Antibody mutations against a STAS/SEC14 domain protein

The binder covers a surface where a helix, several strands and nearby loops present a mix of nonpolar, polar and acidic side chains. The target is a STAS/SEC14 domain-containing protein from Comamonadaceae, and the binder is an antibody Fv.

Target sequence: MTASLHFTHGPSFSVVEVTALAFLEDAEPALLEIAQRTRETGTRRLLINLVDVVGTFGPEQHHAIGLMAYRHLSHLEKVASLVPPDKLTRVSEAAARSQGMELRVFTQLMDALDWLVK

Starting design: VH: QVQLQESGPGLVKPSETLSLTCTVSGGDISTSNLAWGWIRQPPGKGLEWIGSIDDSGSTYYNPSLKSRVTISVDTSKNQFSLKMNSMTAADTAVYYCARIKDFEFSLRGVPLGLIIDYWGQGTLVTVSS VL: QSALTQPPSVSGAPGQRVAISCTGSSANDAGGDAVHWYQQLPRTAPKLLIYGIKFRSSGVPDRFSGSQSGTSASLVITGLQPEDEADYFCQSYESNSNFLVFGTGTKVTVL

Backbone model:
Amino acid sequence: MTASLHFTHGPSFSVVEVTALAFLEDAEPALLEIAQRTRETGTRRLLINLVDVVGTFGPEQHHAIGLMAYRHLSHLEKVASLVPPDKLTRVSEAAARSQGMELRVFTQLMDALDWLVK
Amino acid sequence: QVQLQESGPGLVKPSETLSLTCTVSGGDISTSNLAWGWIRQPPGKGLEWIGSIDDSGSTYYNPSLKSRVTISVDTSKNQFSLKMNSMTAADTAVYYCARIKDFEFSLRGVPLGLIIDYWGQGTLVTVSS
Amino acid sequence: QSALTQPPSVSGAPGQRVAISCTGSSANDAGGDAVHWYQQLPRTAPKLLIYGIKFRSSGVPDRFSGSQSGTSASLVITGLQPEDEADYFCQSYESNSNFLVFGTGTKVTVL
């Protein structure tokens, strides 16, 4: 069962809402679909809502996901990920940012939205 | 940090016009996705929306007050203002200015609408002879 | 004037749970806009508490939670504290009329 993705487009940024179990083998297919959809719509800025992803990843998995995000989403100007506070880690953010990608992880929706519209 | 400060007279005579100004500091009033509004609260009572002005200059007013309300922006002073004509004792209230966010999107099919993220401290306006 | 309906008051002892309803008329469109909540401590301006139904504003403790179904929304305070004694207002956007609508307000009293 692959992740379920729901896209919404606004004037300043797009939103993808992810409903999934946290399996690493599902991460790259989801990112490929996001990359395809954002290229087709010309999306430059994206909110990835991960609040409904069930389960957690370990640090090495987060690092791999950060590199996958760089590989597939580096065409985007800004990427914000929204996660529950108990799942906050900086590992995937650090991995993507080490490659020069503007990716940030948030636990507060307002902070993510404010950052995306700048 | 953004701050909003109301200024204007605390006392207005019946039938006269109220003129209030809100000074915005720590932010630019011209910022996109922001709107600027006025809300009032009669003593011991609830909140009533008066109106707002968005970054395009479009104004939106409470239908019950629309005929006597004007909201305007002075970007050079980083201020916005309220004029309310024909004041009566029923208009005695604390008047708040507010910053409003409009992200123009939905989460899970539910539009966020307008969110008031900052309020001024409020200024009491009394309408009395 | 149009308003969202709230109970005038609710009360509870410290540590208890209270709930505040916010009920709209059929004035909202299908699905309705998200409800936001403001806390007004005595003699102060309101401040944003909950936005987008369930998202807590910065610094708001997790004993505050929000929910919404149809034209009805709810704010729940668990572990009630003396500092929670305040007036609480819900707010939504009326898309058909392009204006903000506030709830009638609820006074929370801590016994």

Residues are numbered sequentially along each chain, not by an antibody convention. All structures and binding outcomes here are predictions from modeled interfaces, not measurements. Each trial is compared with the working design, the best so far, which is initially the starting design.

1. What does heavy-chain S106N, in CDR-H3, do? Predicted binding is about the same, and serine stays. Ser106 only grazes target Thr8 and Glu17, and asparagine grazes just Thr8, while heavy-chain Arg108 gains packing against Glu17. Exchanging small polar side chains at so light a contact appears to matter little.

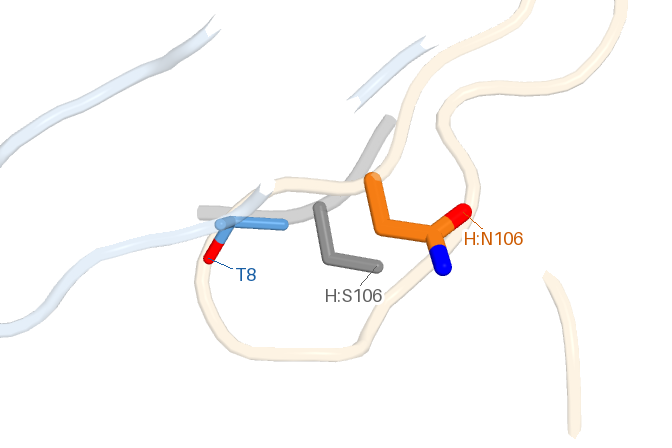
Heavy-chain S106N beside target Thr8, with the old side chain in gray, the new one in orange and the target in blue. These views use one predicted model apiece and draw its polar contacts as dashes; the text follows the consensus of the predictions, so the two can differ.

2. How does the light-chain framework mutation Y51H fare? It comes out behind in the prediction and is dropped. Tyr51 lies against target Leu109 and Met110 on the helix and hydrogen-bonds to the Met110 backbone. Histidine keeps the packing but loses the bond, probably because it lacks the reach of the tyrosine hydroxyl. New contacts from heavy-chain Arg108 to target Glu17 and Thr19 do not compensate.

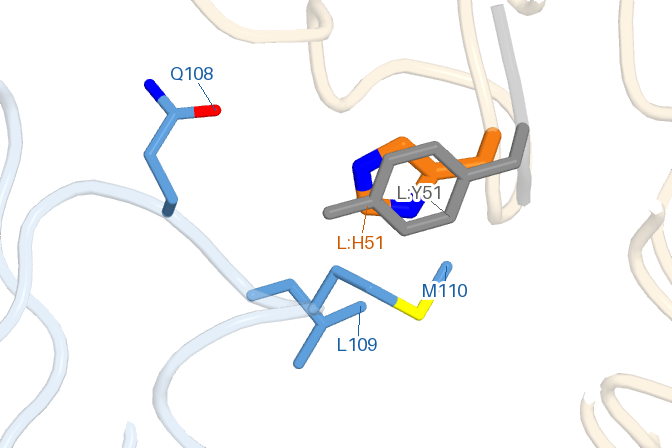
Light-chain Y51H with target Gln108, Leu109 and Met110.

3. What follows from heavy-chain E104W, in CDR-H3? The mutation is computed to be unfavorable, so glutamate remains. Glu104 rests against target Pro11. Tryptophan instead meets target Thr8, His9, Gly10 and Phe13, and heavy-chain Phe103 gains contact with target Leu109. This broader contact does not explain the result, though losing the Pro11 contact may contribute.

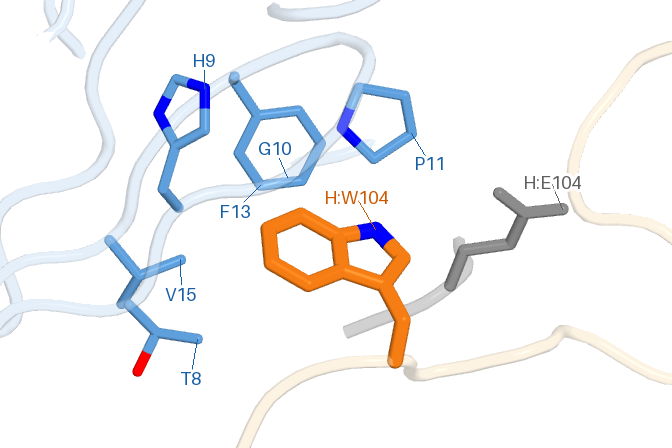
Heavy-chain E104W among target Thr8, His9, Gly10, Pro11, Phe13 and Val15.

4. Where does heavy-chain L107Q, also in CDR-H3, leave the design? Far behind in the prediction, and leucine is retained. Leu107 packs against target Leu109, whereas glutamine finds no stable partner, and heavy-chain Phe105 loses its contact with target Phe13. A polar amide seems a poor substitute for this nonpolar contact and may unsettle neighboring parts of the loop.

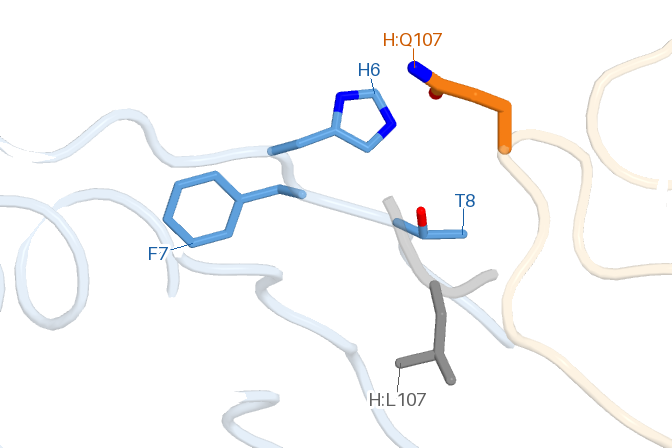
Heavy-chain L107Q, with the old binder overlaid on the new pose, near target His6, Phe7 and Thr8.

5. What happens when light-chain F55M and S57H are combined in CDR-L2? The pair is computed to be unfavorable, and neither is kept. Phe55 sits against target Leu109, which methionine only brushes. Position 57 skims target Gln108 as either serine or histidine. Heavy-chain Asp117 also ends up near target Asp114, a like charge. Lost ring packing and repulsion are plausible costs, but the mutations' effects cannot be separated.

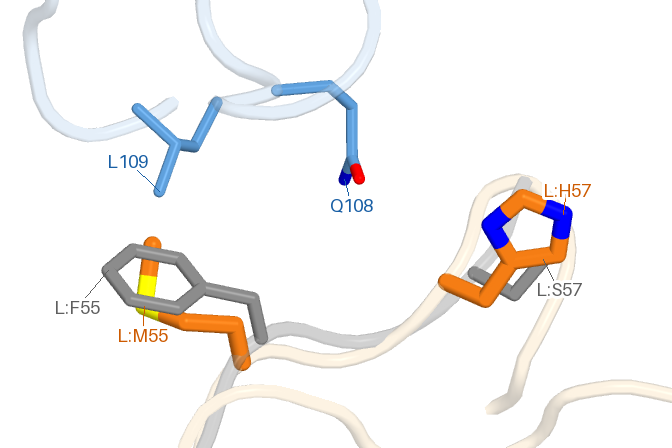
Light-chain F55M and S57H with target Gln108 and Leu109.

6. How does light-chain K54R, in CDR-L2, compare? It comes out ahead in the prediction and enters the working design. Lys54 has no lasting contact with the target, while arginine forms a salt bridge with target Asp52. Both are positive, so the gain probably reflects arginine's longer reach and a guanidinium group shaped to pair with a carboxylate.

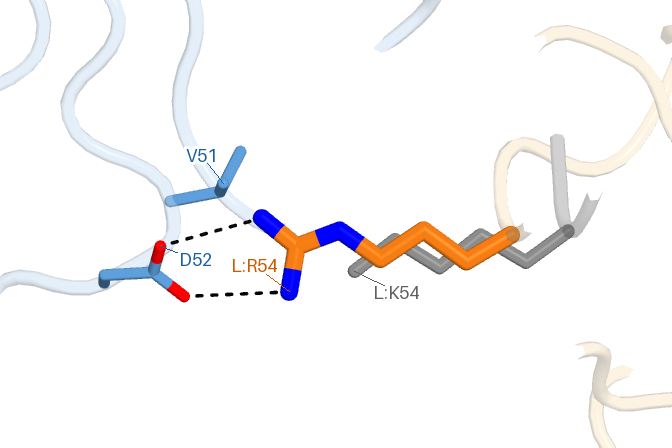
Light-chain K54R with target Val51 and Asp52.

7. What is the effect of heavy-chain F105L with light-chain F55V? Together they are computed to be strongly unfavorable, and both are discarded. In CDR-H3, Phe105 spans target Phe13, Val15 and Leu113, but leucine misses Leu113. Light-chain Phe55, now against target Leu82 and Leu109, keeps only Leu109 as valine. The salt bridge from light-chain Arg54 to target Asp52 also disappears. Smaller side chains seem to underfill this nonpolar surface, although neither can be blamed alone.

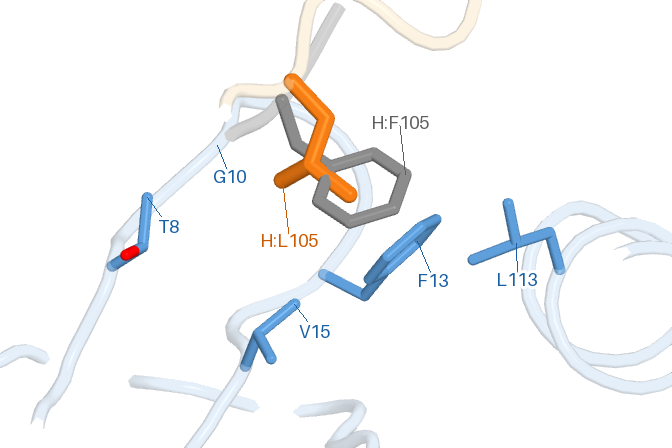
Heavy-chain F105L among target Thr8, Gly10, Phe13, Val15 and Leu113.

8. What does light-chain F55Y do? This mutation is computed to be favorable and joins K54R in the working design. Phe55 contacts target Leu82 and Leu109. Tyrosine keeps Leu109, trades Leu82 for target Val51 and hydrogen-bonds to target Asn49. Keeping a ring while adding a hydroxyl likely suits this border between nonpolar and polar surface, even though heavy-chain Lys101 loses its packing against target Met110.

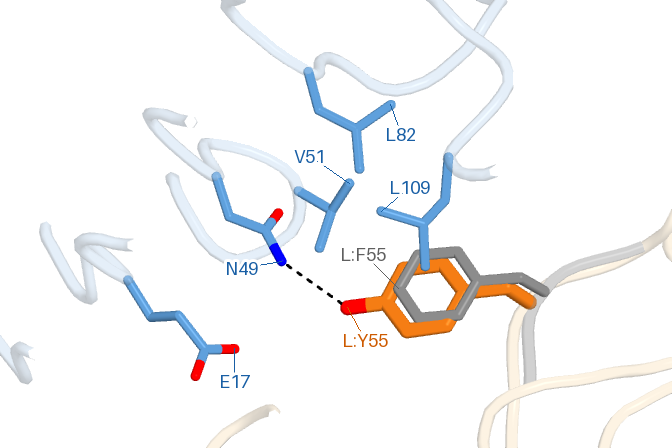
Light-chain F55Y with target Glu17, Asn49, Val51, Leu82 and Leu109.

9. How do heavy-chain G109L and L112R fare together in CDR-H3? They come out far behind in the prediction and are not carried forward. Gly109 grazes target His6 and Thr8, whereas its replacement packs against target Glu17. Leu112 brushes target Leu113, but arginine has no settled contact. Heavy-chain Leu107 loses target Glu17, and heavy-chain Arg108 loses its bonds to target Thr19 and Asp52, despite gains elsewhere at target Met110 and Gln108. Either the added bulk or the added charge could be distorting the loop.

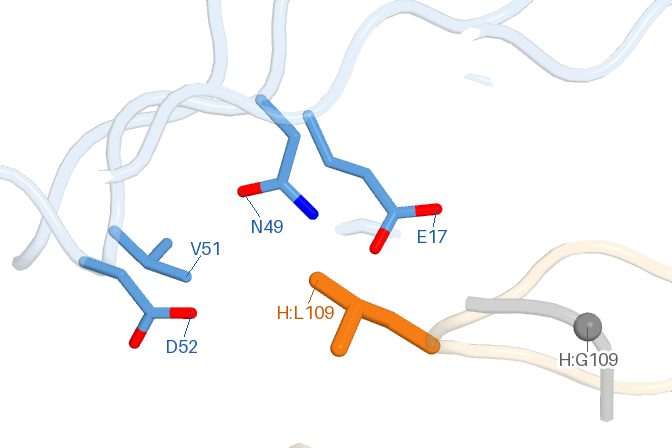
Heavy-chain G109L, with the old binder overlaid on the new pose, near target Glu17, Asn49, Val51 and Asp52.

10. What comes of heavy-chain N33L in CDR-H1 plus L107Y in CDR-H3? The variant falls behind in the prediction, leaving the working design unchanged. Leu33 packs against target Val117, which asparagine only skims. Leu107, now against target Val15 and Glu17, keeps only Glu17 as tyrosine, and heavy-chain Arg108 loses its hydrogen bond to target Thr19. The larger ring may fit poorly, but the pairing leaves the cause open.

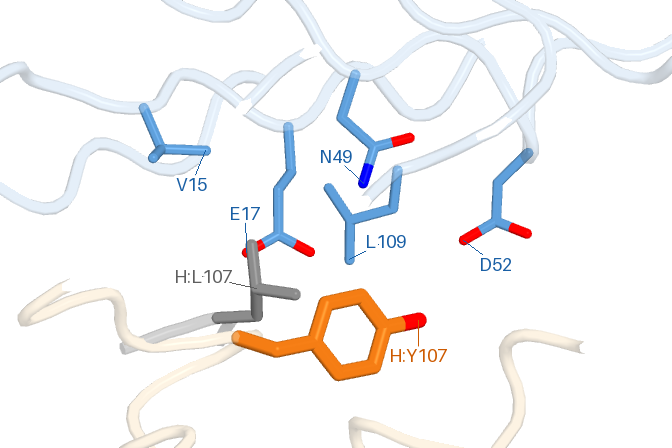
Heavy-chain L107Y with target Val15, Glu17, Asn49, Asp52 and Leu109.

11. And heavy-chain L107N? It is computed to be unfavorable, so Leu107 stays. Asparagine gives up leucine's packing against target Val15 and Glu17 without forming a stable replacement. Heavy-chain Arg108 also loses packing against Glu17, and light-chain Ser58 loses a backbone hydrogen bond with target Gln108. Taken with the glutamine result, this suggests that leucine's nonpolar shape helps seat the loop.

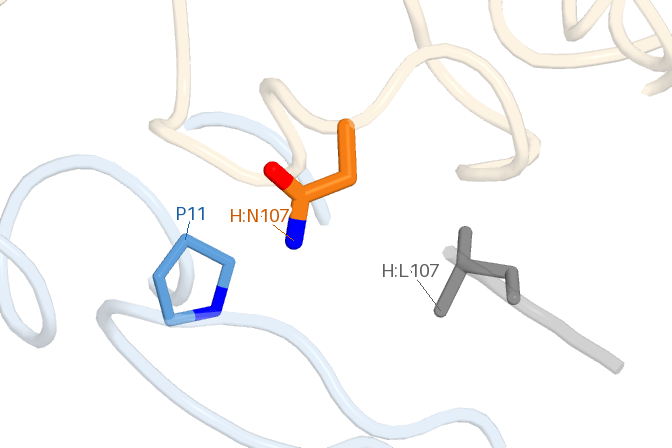
Heavy-chain L107N, with the old binder overlaid on the new pose, near target Pro11.

12. What results from heavy-chain D28P in CDR-H1 and L112I in CDR-H3? The pair comes out ahead in the prediction, and both enter the working design. Position 28 has no stable target contact before or after, and Ile112 lacks even leucine's faint touch on target Leu113. Elsewhere, heavy-chain Phe103 gains target Phe13 and Val117, and heavy-chain Ser106 gains a backbone hydrogen bond with target Thr8. Light-chain Tyr51 and Ser58 lose hydrogen bonds to target Leu109 and Gln108, respectively. The benefit seems indirect, perhaps through loop shape, and cannot be assigned to either mutation.

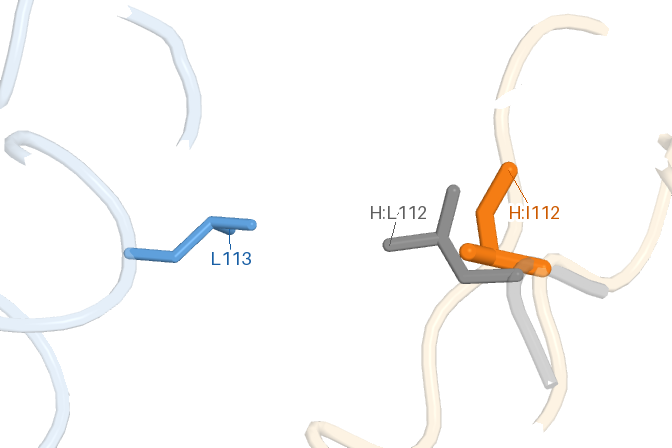
Heavy-chain L112I with target Leu113.

13. How does the design respond to heavy-chain I115R and D117N in CDR-H3? The combination is computed to be strongly unfavorable and is dropped. Beforehand, Ile115 packs against target Met110 and Asp117 grazes it. The variant cannot be placed reliably on the target, so its contacts are unknown. Putting a charge against nonpolar methionine is one possible cause.

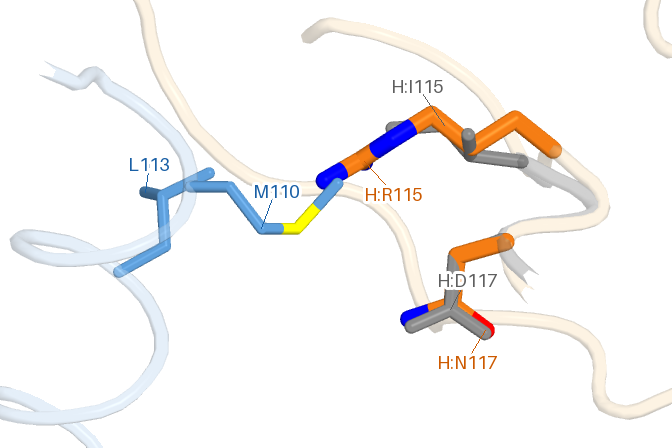
Heavy-chain I115R and D117N, with the variant overlaid on the earlier design's pose, near target Met110 and Leu113.

14. What does heavy-chain F103I, in CDR-H3, change? It puts the design far behind in the prediction, and phenylalanine remains. Phe103 reaches target Phe13, Met110, Leu113, Asp114 and Val117, while isoleucine holds only Leu113. Heavy-chain Asn33 and Ser106 also lose their respective contacts with target Val117 and Thr8, and contacts regained at target Gln108, Leu109 and Met110 do not compensate. A short, branched side chain apparently cannot cover the helix as the flat ring does.

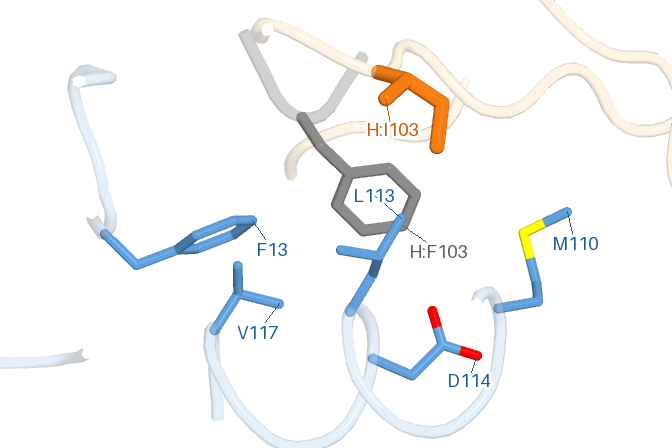
Heavy-chain F103I among target Phe13, Met110, Leu113, Asp114 and Val117.

15. How do heavy-chain K101R and R108G compare in CDR-H3? They are computed to be strongly unfavorable, and neither is adopted. Arg101 preserves lysine's salt bridge with target Asp114 and adds packing against target Met110. Gly108 keeps the backbone hydrogen bond with target Glu17 but loses arginine's packing there, its salt bridges with target Glu17 and Asp52, and its hydrogen bond to target Thr19. Heavy-chain Asn33 and Phe103 lose contacts too. Removing the Arg108 side chain is the likelier cause, though it is not tested alone.

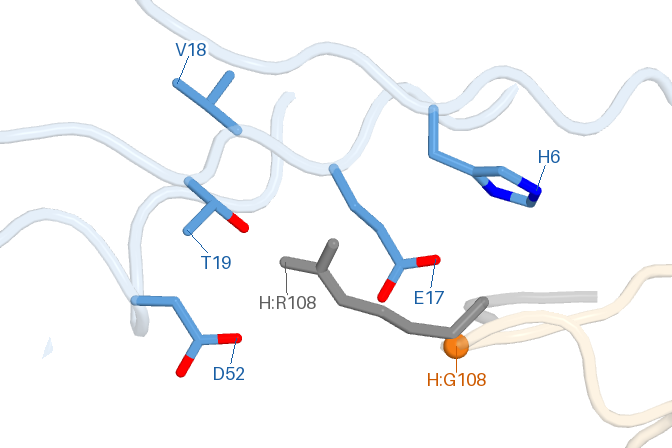
Heavy-chain R108G with target His6, Glu17, Val18, Thr19 and Asp52.

The best design overall carries heavy-chain D28P and L112I with light-chain K54R and F55Y. It comes out far ahead of the start in the prediction, and its interface is modeled with confidence.

Final design: VH: QVQLQESGPGLVKPSETLSLTCTVSGGPISTSNLAWGWIRQPPGKGLEWIGSIDDSGSTYYNPSLKSRVTISVDTSKNQFSLKMNSMTAADTAVYYCARIKDFEFSLRGVPIGLIIDYWGQGTLVTVSS VL: QSALTQPPSVSGAPGQRVAISCTGSSANDAGGDAVHWYQQLPRTAPKLLIYGIRYRSSGVPDRFSGSQSGTSASLVITGLQPEDEADYFCQSYESNSNFLVFGTGTKVTVL

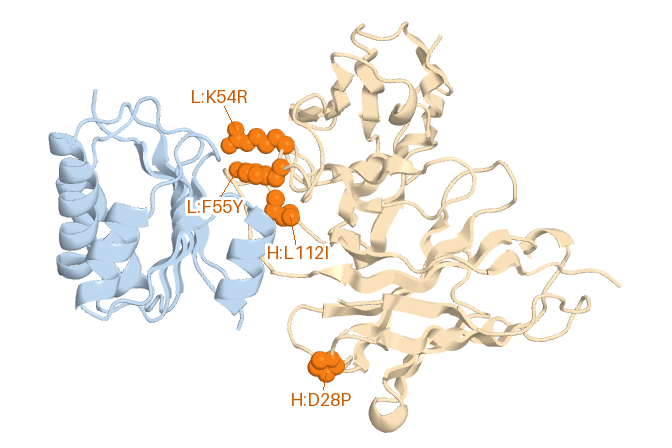
The whole final complex, with the target in pale blue, the binder in pale orange and side chains that differ from the start as orange spheres.

On this target, the predictions favor aromatic and aliphatic cover for the helix and the nonpolar surface beside it. Heavy-chain Phe103 and Phe105 lie across target Phe13 and Leu113, heavy-chain Ile115 meets target Met110, and light-chain Tyr51 combines helix packing with a hydrogen bond to the target backbone. At heavy-chain position 107, leucine is preferred over either amide.

Along the polar side, they favor arginine at heavy-chain 108, facing target Glu17 and Asp52, and at light-chain 54, also facing Asp52. Tyrosine at light-chain 55 links target Leu109 to Asn49, while heavy-chain Lys101 supplies a positive partner for target Asp114 on the helix.

The predictions argue against shrinking heavy-chain Phe103 or light-chain Tyr51 and against tryptophan at heavy-chain 104. Less certainly, because the mutations come in pairs, they also discourage losing the rings at heavy-chain 105 and light-chain 55, removing the heavy-chain Arg108 side chain, enlarging heavy-chain Gly109, or placing arginine at heavy-chain 112 or 115.